Side-chain changes in a nanobody against a VRR-NUC domain protein

The target is a VRR-NUC domain-containing protein from Pseudomonadaceae: MASKAPLETQEQSNLIKWFRLQYRPIADCLFCIPNGSVLAGGVVARAKQMTRLKKEGLVVGVSDLFLMQPSCKYHGLFIEMKRKTGATVSEDQLKFIERAEKQGYKAVVCKGFEEAKDVIQDYLDVKG

The starting nanobody, numbered sequentially like the target, is: EVQLVESGGGLVQAGGFLRLSCELRGSISNSYFMAWFRQAPGKEREFVAGMGSTTEYAEFVKGRFTISRDNAKSTVYLQMSSLKPEDTAIYFCARAVGVSSDTSPLLYYYWGRGTQVTVSS

Predicted starting complex, target first:
Amino acid sequence: MASKAPLETQEQSNLIKWFRLQYRPIADCLFCIPNGSVLAGGVVARAKQMTRLKKEGLVVGVSDLFLMQPSCKYHGLFIEMKRKTGATVSEDQLKFIERAEKQGYKAVVCKGFEEAKDVIQDYLDVKG
Amino acid sequence: EVQLVESGGGLVQAGGFLRLSCELRGSISNSYFMAWFRQAPGKEREFVAGMGSTTEYAEFVKGRFTISRDNAKSTVYLQMSSLKPEDTAIYFCARAVGVSSDTSPLLYYYWGRGTQVTVSS
């Protein structure tokens, strides 16, 4: 039943809600990063918007979420949110992940809420 | 920096066995999904077996190969038995960018250089 797989936006929203309840003292340390995935207008208007955003600091391929909390040896955690099924990862997304890892961050592609929740719990549960 | 180093390939008679090893160097996390792929001449790279939160095998190797992991050595193994000439290929170790299984090479960013397995009839 392909139509029952949650959209990336729904999975991300569920994760944010869960995190804010579960980790109240650091609730605002998990936040989204604008990446130009929602732009208004036709092809020309969207291209102009993207050009402006890049001039203002948008990085193509940047992950959807950042957890601004050091843990273990990592400076923070980037999460690329994907739907549960049929997900793909672009070359730009892979290059961002590589850059993040070289800079001492953890960066993980997560297929849905449950997977991202487990990754965050493992990341923050420093017994590893 | 992350490096994947395969070893254990070689020449073997049909019906024989080999154990491939993949050492993860520079990686400090054991949470990522790890996989073996193979590529025969003129063919596309295909998923063989992988291990992370779950273990998954390609249909063509079910019952003959076993993937395992030794976290203390940061090493992933592929135990191959009942080898057939059609198993002849370069075998690649890969680390996914996520924690769950995927048979698509597009979700694997770090790759070893490969180790040759040749099965003579």

All structures are computed rather than measured, as is every judgement that an edit strengthens, weakens or preserves binding.

The first design makes L106->N in CDR3, where the leucine only grazes target V89 and L94. Against the starting sequence, the initial reference, the edit is predicted to give a better binder. The asparagine merely brushes target L94, so contacts do not explain the gain, although a polar group may suit a poorly buried site. This design becomes the reference.

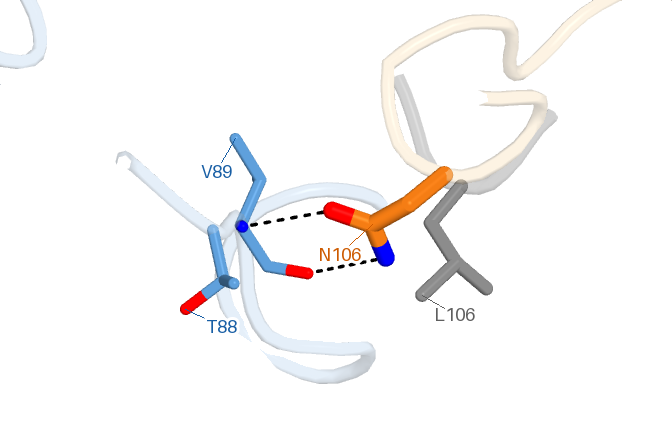
L106->N is shown near target T88 and V89, with the old side chain gray, the new one orange and target residues blue. Throughout, dashed lines are the polar contacts of just the one model drawn; only those that persist from model to model count as bonds in the text.

Y32->F + Y109->V replaces two tyrosines. In CDR1, Y32 lies against target K106 and V108 and hydrogen bonds to E101 and the A107 backbone; in CDR3, Y109 rests on target L94 and E98, hydrogen bonding to the latter. The variant is modelled as a stronger binder than the reference. F32 keeps the packing without the hydrogen bonds, and binder V109 scarcely reaches the target. Binder S29 also settles against target Y74, while binder V97 leaves target L94. The tyrosines' hydrogen bonds appear dispensable, and both edits are carried forward.

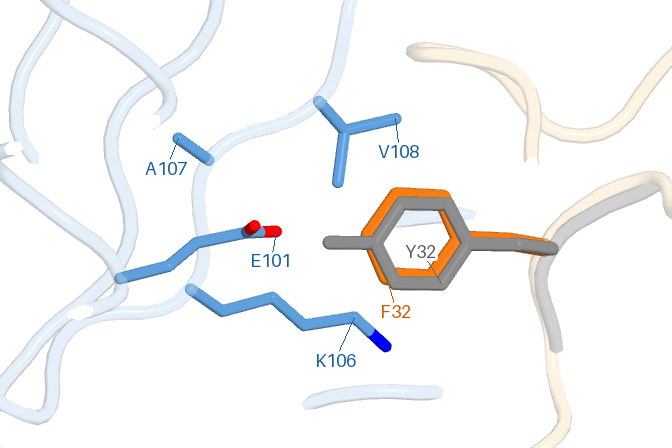
Y32->F is shown with target E101, K106, A107 and V108.

S31->F + L107->S alters a CDR1 serine hydrogen bonded to target K106 and a CDR3 leucine resting on target V89. With these edits, the binder is expected to bind less avidly. F31 spreads over target K106, V108, V119 and D122, but S107 hardly meets target V89, and binder I28 and S29 lose target Y74. The added aromatic surface probably fails to repay these losses.

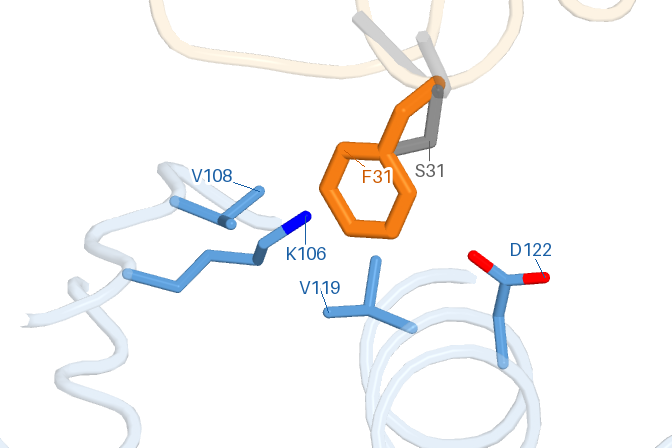
S31->F is shown with target K106, V108, V119 and D122.

R95->P + S100->D changes two CDR3 residues, the arginine forming a salt bridge with target E101 and the serine a hydrogen bond with target E115. Next to the reference, the variant is predicted to bind far worse. No reliable bound structure emerges. Proline removes the charge and may distort the loop, while aspartate could repel target E115; either might be responsible.

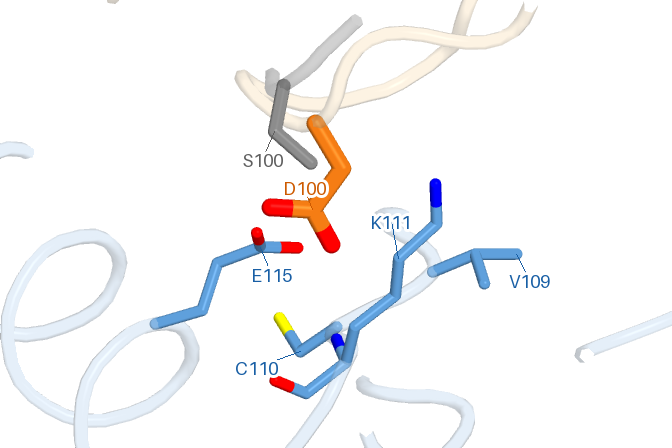
S100->D is laid onto the earlier design's pose beside target V109, C110, K111 and E115.

V97->R replaces a CDR3 valine that nestles against target I97 and V109 and forms a backbone hydrogen bond with that strand at V109. Predicted binding deteriorates sharply. The binder cannot be placed with confidence, plausibly because a long, charged side chain fits this hydrophobic patch poorly.

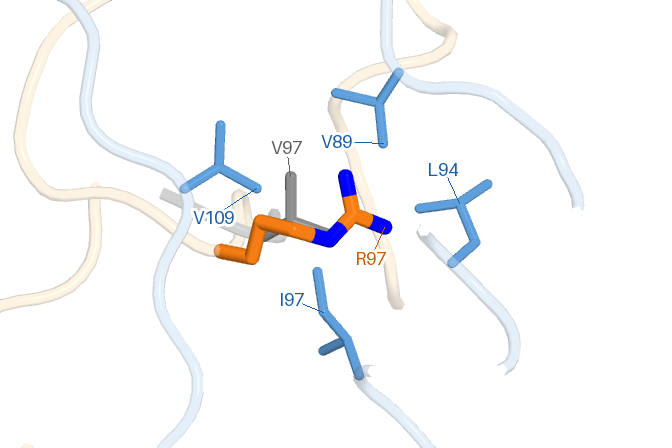
V97->R is shown with target V89, L94, I97 and V109.

I28->T changes a CDR1 isoleucine that leans on target Y74. The computed verdict is essentially unchanged binding. T28 hydrogen bonds to K73 in the same target loop, while binder S29 loses its contacts with Y74, suggesting an even trade. The reference keeps its isoleucine.

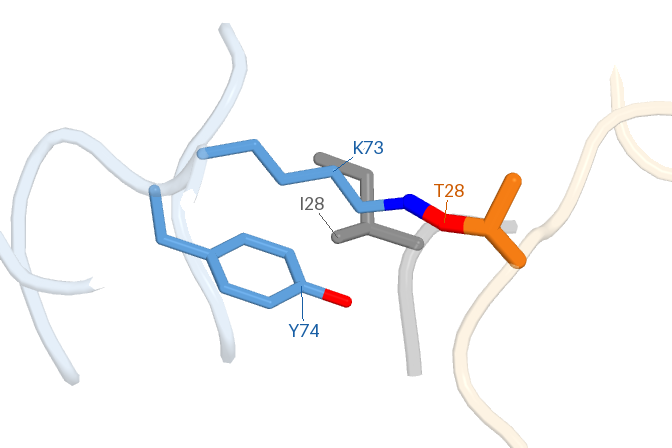
I28->T is shown with target K73 and Y74.

I28->T + V109->Y repeats that edit and restores tyrosine where the binder's valine skims target L94 and E98. Against the reference, the pair is predicted to give a poorer binder. T28 again meets target K73, Y109 recovers its packing and hydrogen bond, and binder V97 regains target L94, but binder S29 and Y110 lose target Y74 and E98 respectively. Since I28->T alone is about neutral, the tyrosine is the likely liability despite its added contacts, perhaps because it competes with neighbouring Y110.

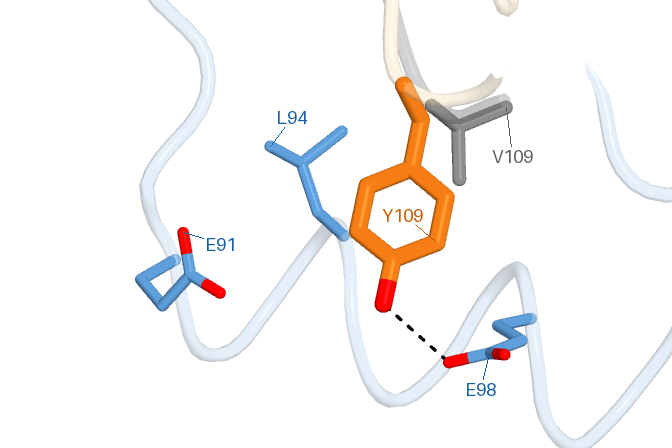
Binder V109->Y is shown with target E91, L94 and E98.

Y108->V + Y110->G removes two CDR3 rings. Y108 has no persistent target contact, whereas Y110 lies along the target helix at E98 and E101, hydrogen bonding to E101. The variant is modelled as a much weaker binder than the reference. Its placement is uncertain. Glycine cannot cover the helix, and Y108 may also support the loop's shape.

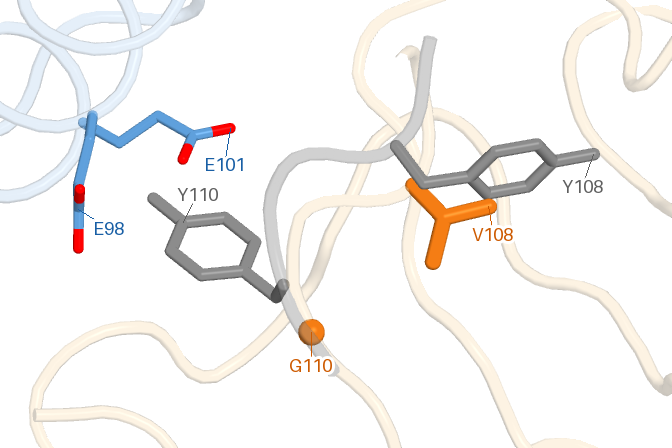
Y108->V + Y110->G is shown with target E98 and E101.

Y108->I + Y110->H changes the same pair, of which only Y110 steadily touches the target. The binder is expected to bind far less avidly. Again no dependable complex results. Histidine may be too short to replace the tyrosine, or losing Y108 may itself be costly.

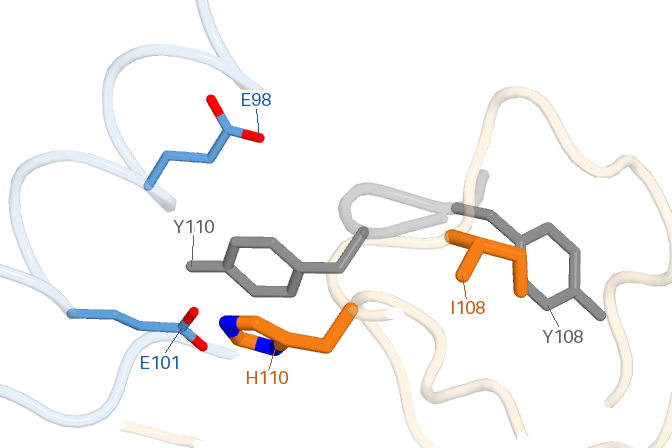
Y108->I + Y110->H is shown with target E98 and E101.

S29->V + S31->Y replaces two CDR1 serines that hydrogen bond to target K106, with S29 also holding target Y74 through packing and a backbone hydrogen bond. Next to the reference, the variant is predicted to bind much worse. V29 makes no lasting contact, although Y31 lies against target K106 and D122 and binder V97 regains target L94. Small hydroxyl side chains probably serve the target lysine better than bulk does.

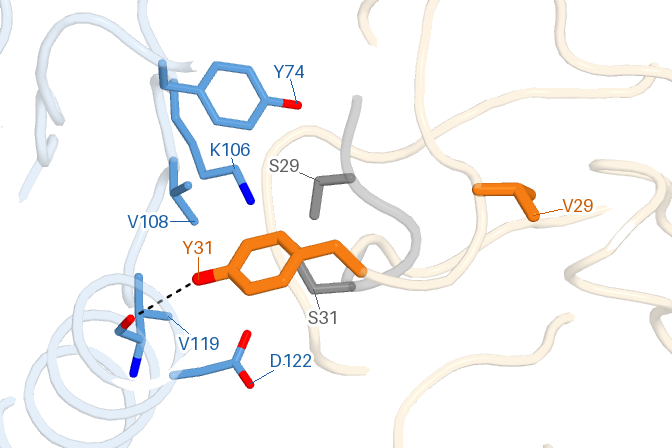
S29->V + S31->Y is shown with target Y74, K106, V108, V119 and D122.

D102->E lengthens the CDR3 acid paired with target K111. Predicted binding persists about unchanged. The salt bridge survives, presumably because the flexible lysine accommodates the extra methylene. The reference retains aspartate.

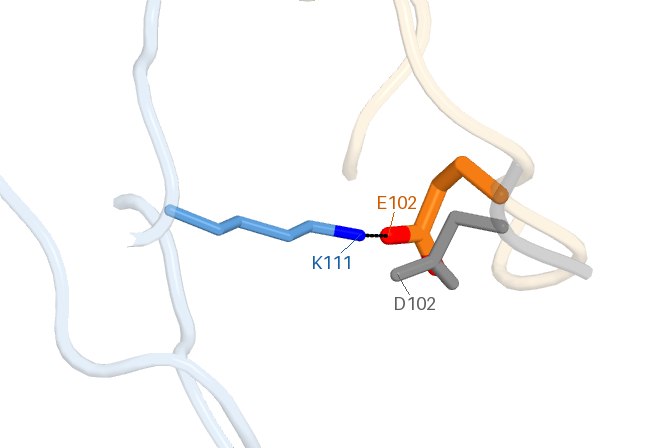
D102->E is shown with target K111.

Y110->V changes only the tyrosine covering target E98 and E101. The computed verdict is reduced binding. Valine has no consistent target contact, and binder I28 and S29 also lose target Y74. This isolates a contribution from Y110, probably through its reach and hydroxyl. The drop is milder than in the paired edits, hinting that Y108 matters too.

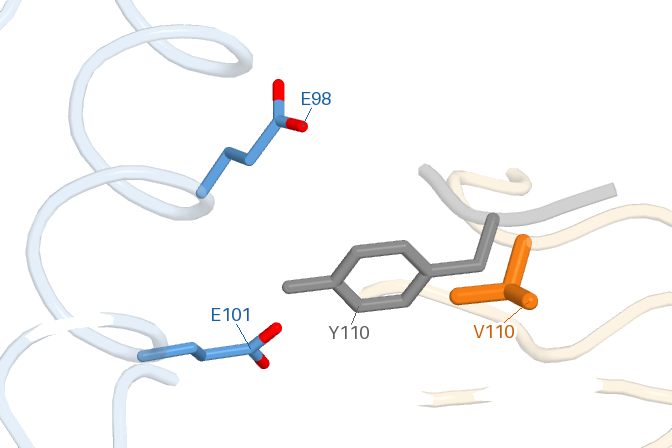
Y110->V is shown with target E98 and E101.

F32->W + G98->K enlarges both the CDR1 ring resting on target K106 and V108 and a CDR3 glycine just touching target V108 and V109. Against the reference, the pair is predicted to give a far poorer binder. No trustworthy arrangement is found. Either larger side chain could crowd the target strand.

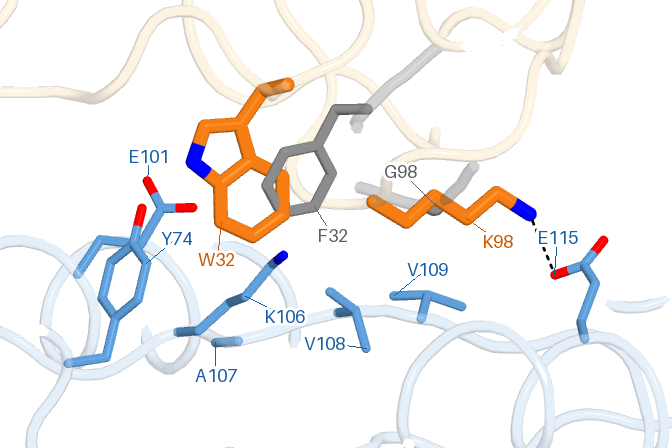
F32->W + G98->K is shown with target residues including K106, A107, V108 and V109.

F32->N + L107->S puts small polar residues where phenylalanine meets target K106 and V108 and leucine meets target V89. The variant is modelled as a far weaker binder than the reference. Its binding geometry is unresolved, but removing hydrophobic packing from both loops at once is a plausible cause.

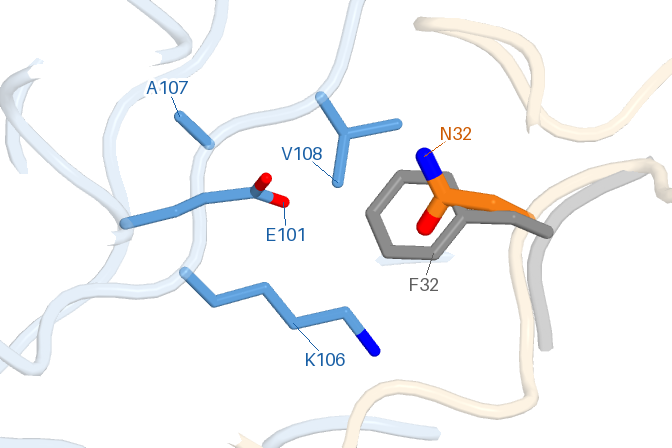
F32->N is shown with target E101, K106, A107 and V108.

V97->I adds one carbon to the binder valine seated on target I97 and V109. The binder is expected to bind less avidly. The isoleucine keeps the backbone bond and packing with target V109, but trades target I97 for V89 and L94. Binder V109 replaces Y110 in packing against target E98, and binder S29 loses target Y74. Even a little extra bulk here seems to shift the interface.

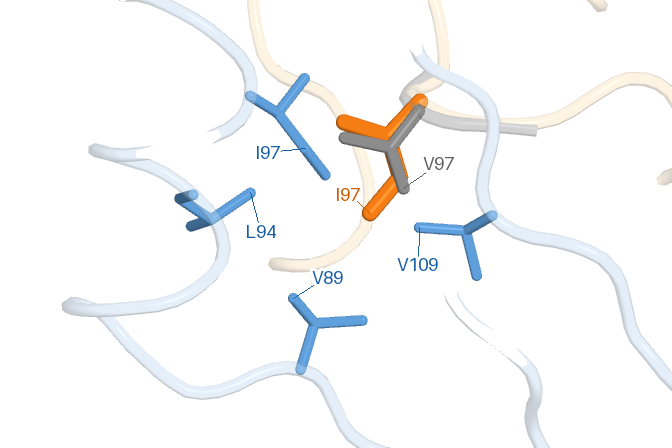
V97->I is shown with target V89, L94, I97 and V109.

L107->W replaces the CDR3 leucine lying on target V89. Next to the reference, the variant is predicted to bind better. Tryptophan spans target A87, V89, V109 and K111 and hydrogen bonds to the A87 backbone. Binder V97 regains target L94, while binder S29 stops packing against target Y74. The indole probably fills space between the target's loop and strand that leucine leaves open, while supplying a hydrogen bond donor. The edit is kept.

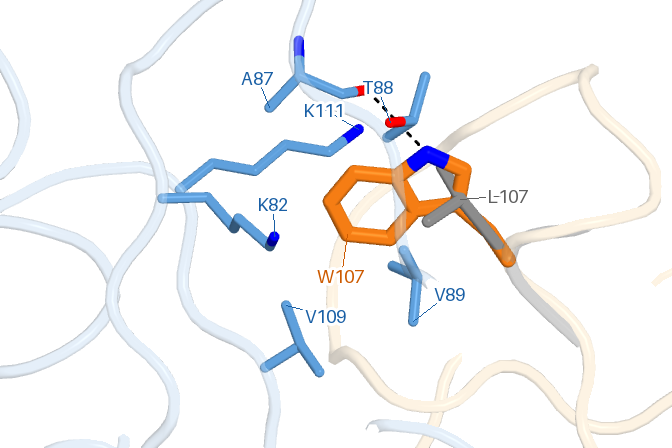
L107->W is shown with target K82, A87, T88, V89, V109 and K111.

The best design overall combines Y32->F + L106->N + L107->W + Y109->V and is predicted to bind far better than the starting nanobody: EVQLVESGGGLVQAGGFLRLSCELRGSISNSFFMAWFRQAPGKEREFVAGMGSTTEYAEFVKGRFTISRDNAKSTVYLQMSSLKPEDTAIYFCARAVGVSSDTSPNWYVYWGRGTQVTVSS

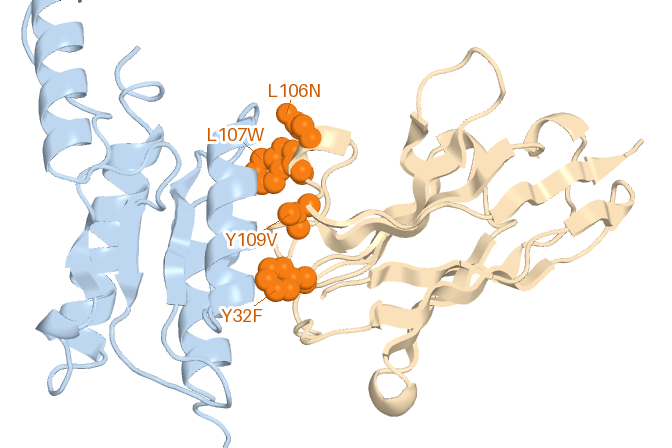
The final complex shows the target in pale blue, the binder in pale orange and the side chains that differ from the start as orange spheres.

Against this target, the predictions favor a closely fitted hydrophobic centre: binder F32 on target K106 and V108, a compact V97 with its backbone bonded to target V109, and a broad W107 reaching the target's A87 loop. Around it, binder R95 and Y110 engage target E101, S31 bonds to target K106, V99 and S100 meet the target helix at E115, and either acid at position 102 pairs with target K111. At binder positions 106 and 109, lightly contacting asparagine and valine are preferred, so more contact is not always better. The predictions disfavor enlarging V97 or shortening Y110. Less certainly, because the edits come in pairs, they also disfavor bulkier residues at binder positions 29, 31, 32 and 98, small polar residues at 32 and 107, proline at 95, an acid at 100 and the loss of Y108.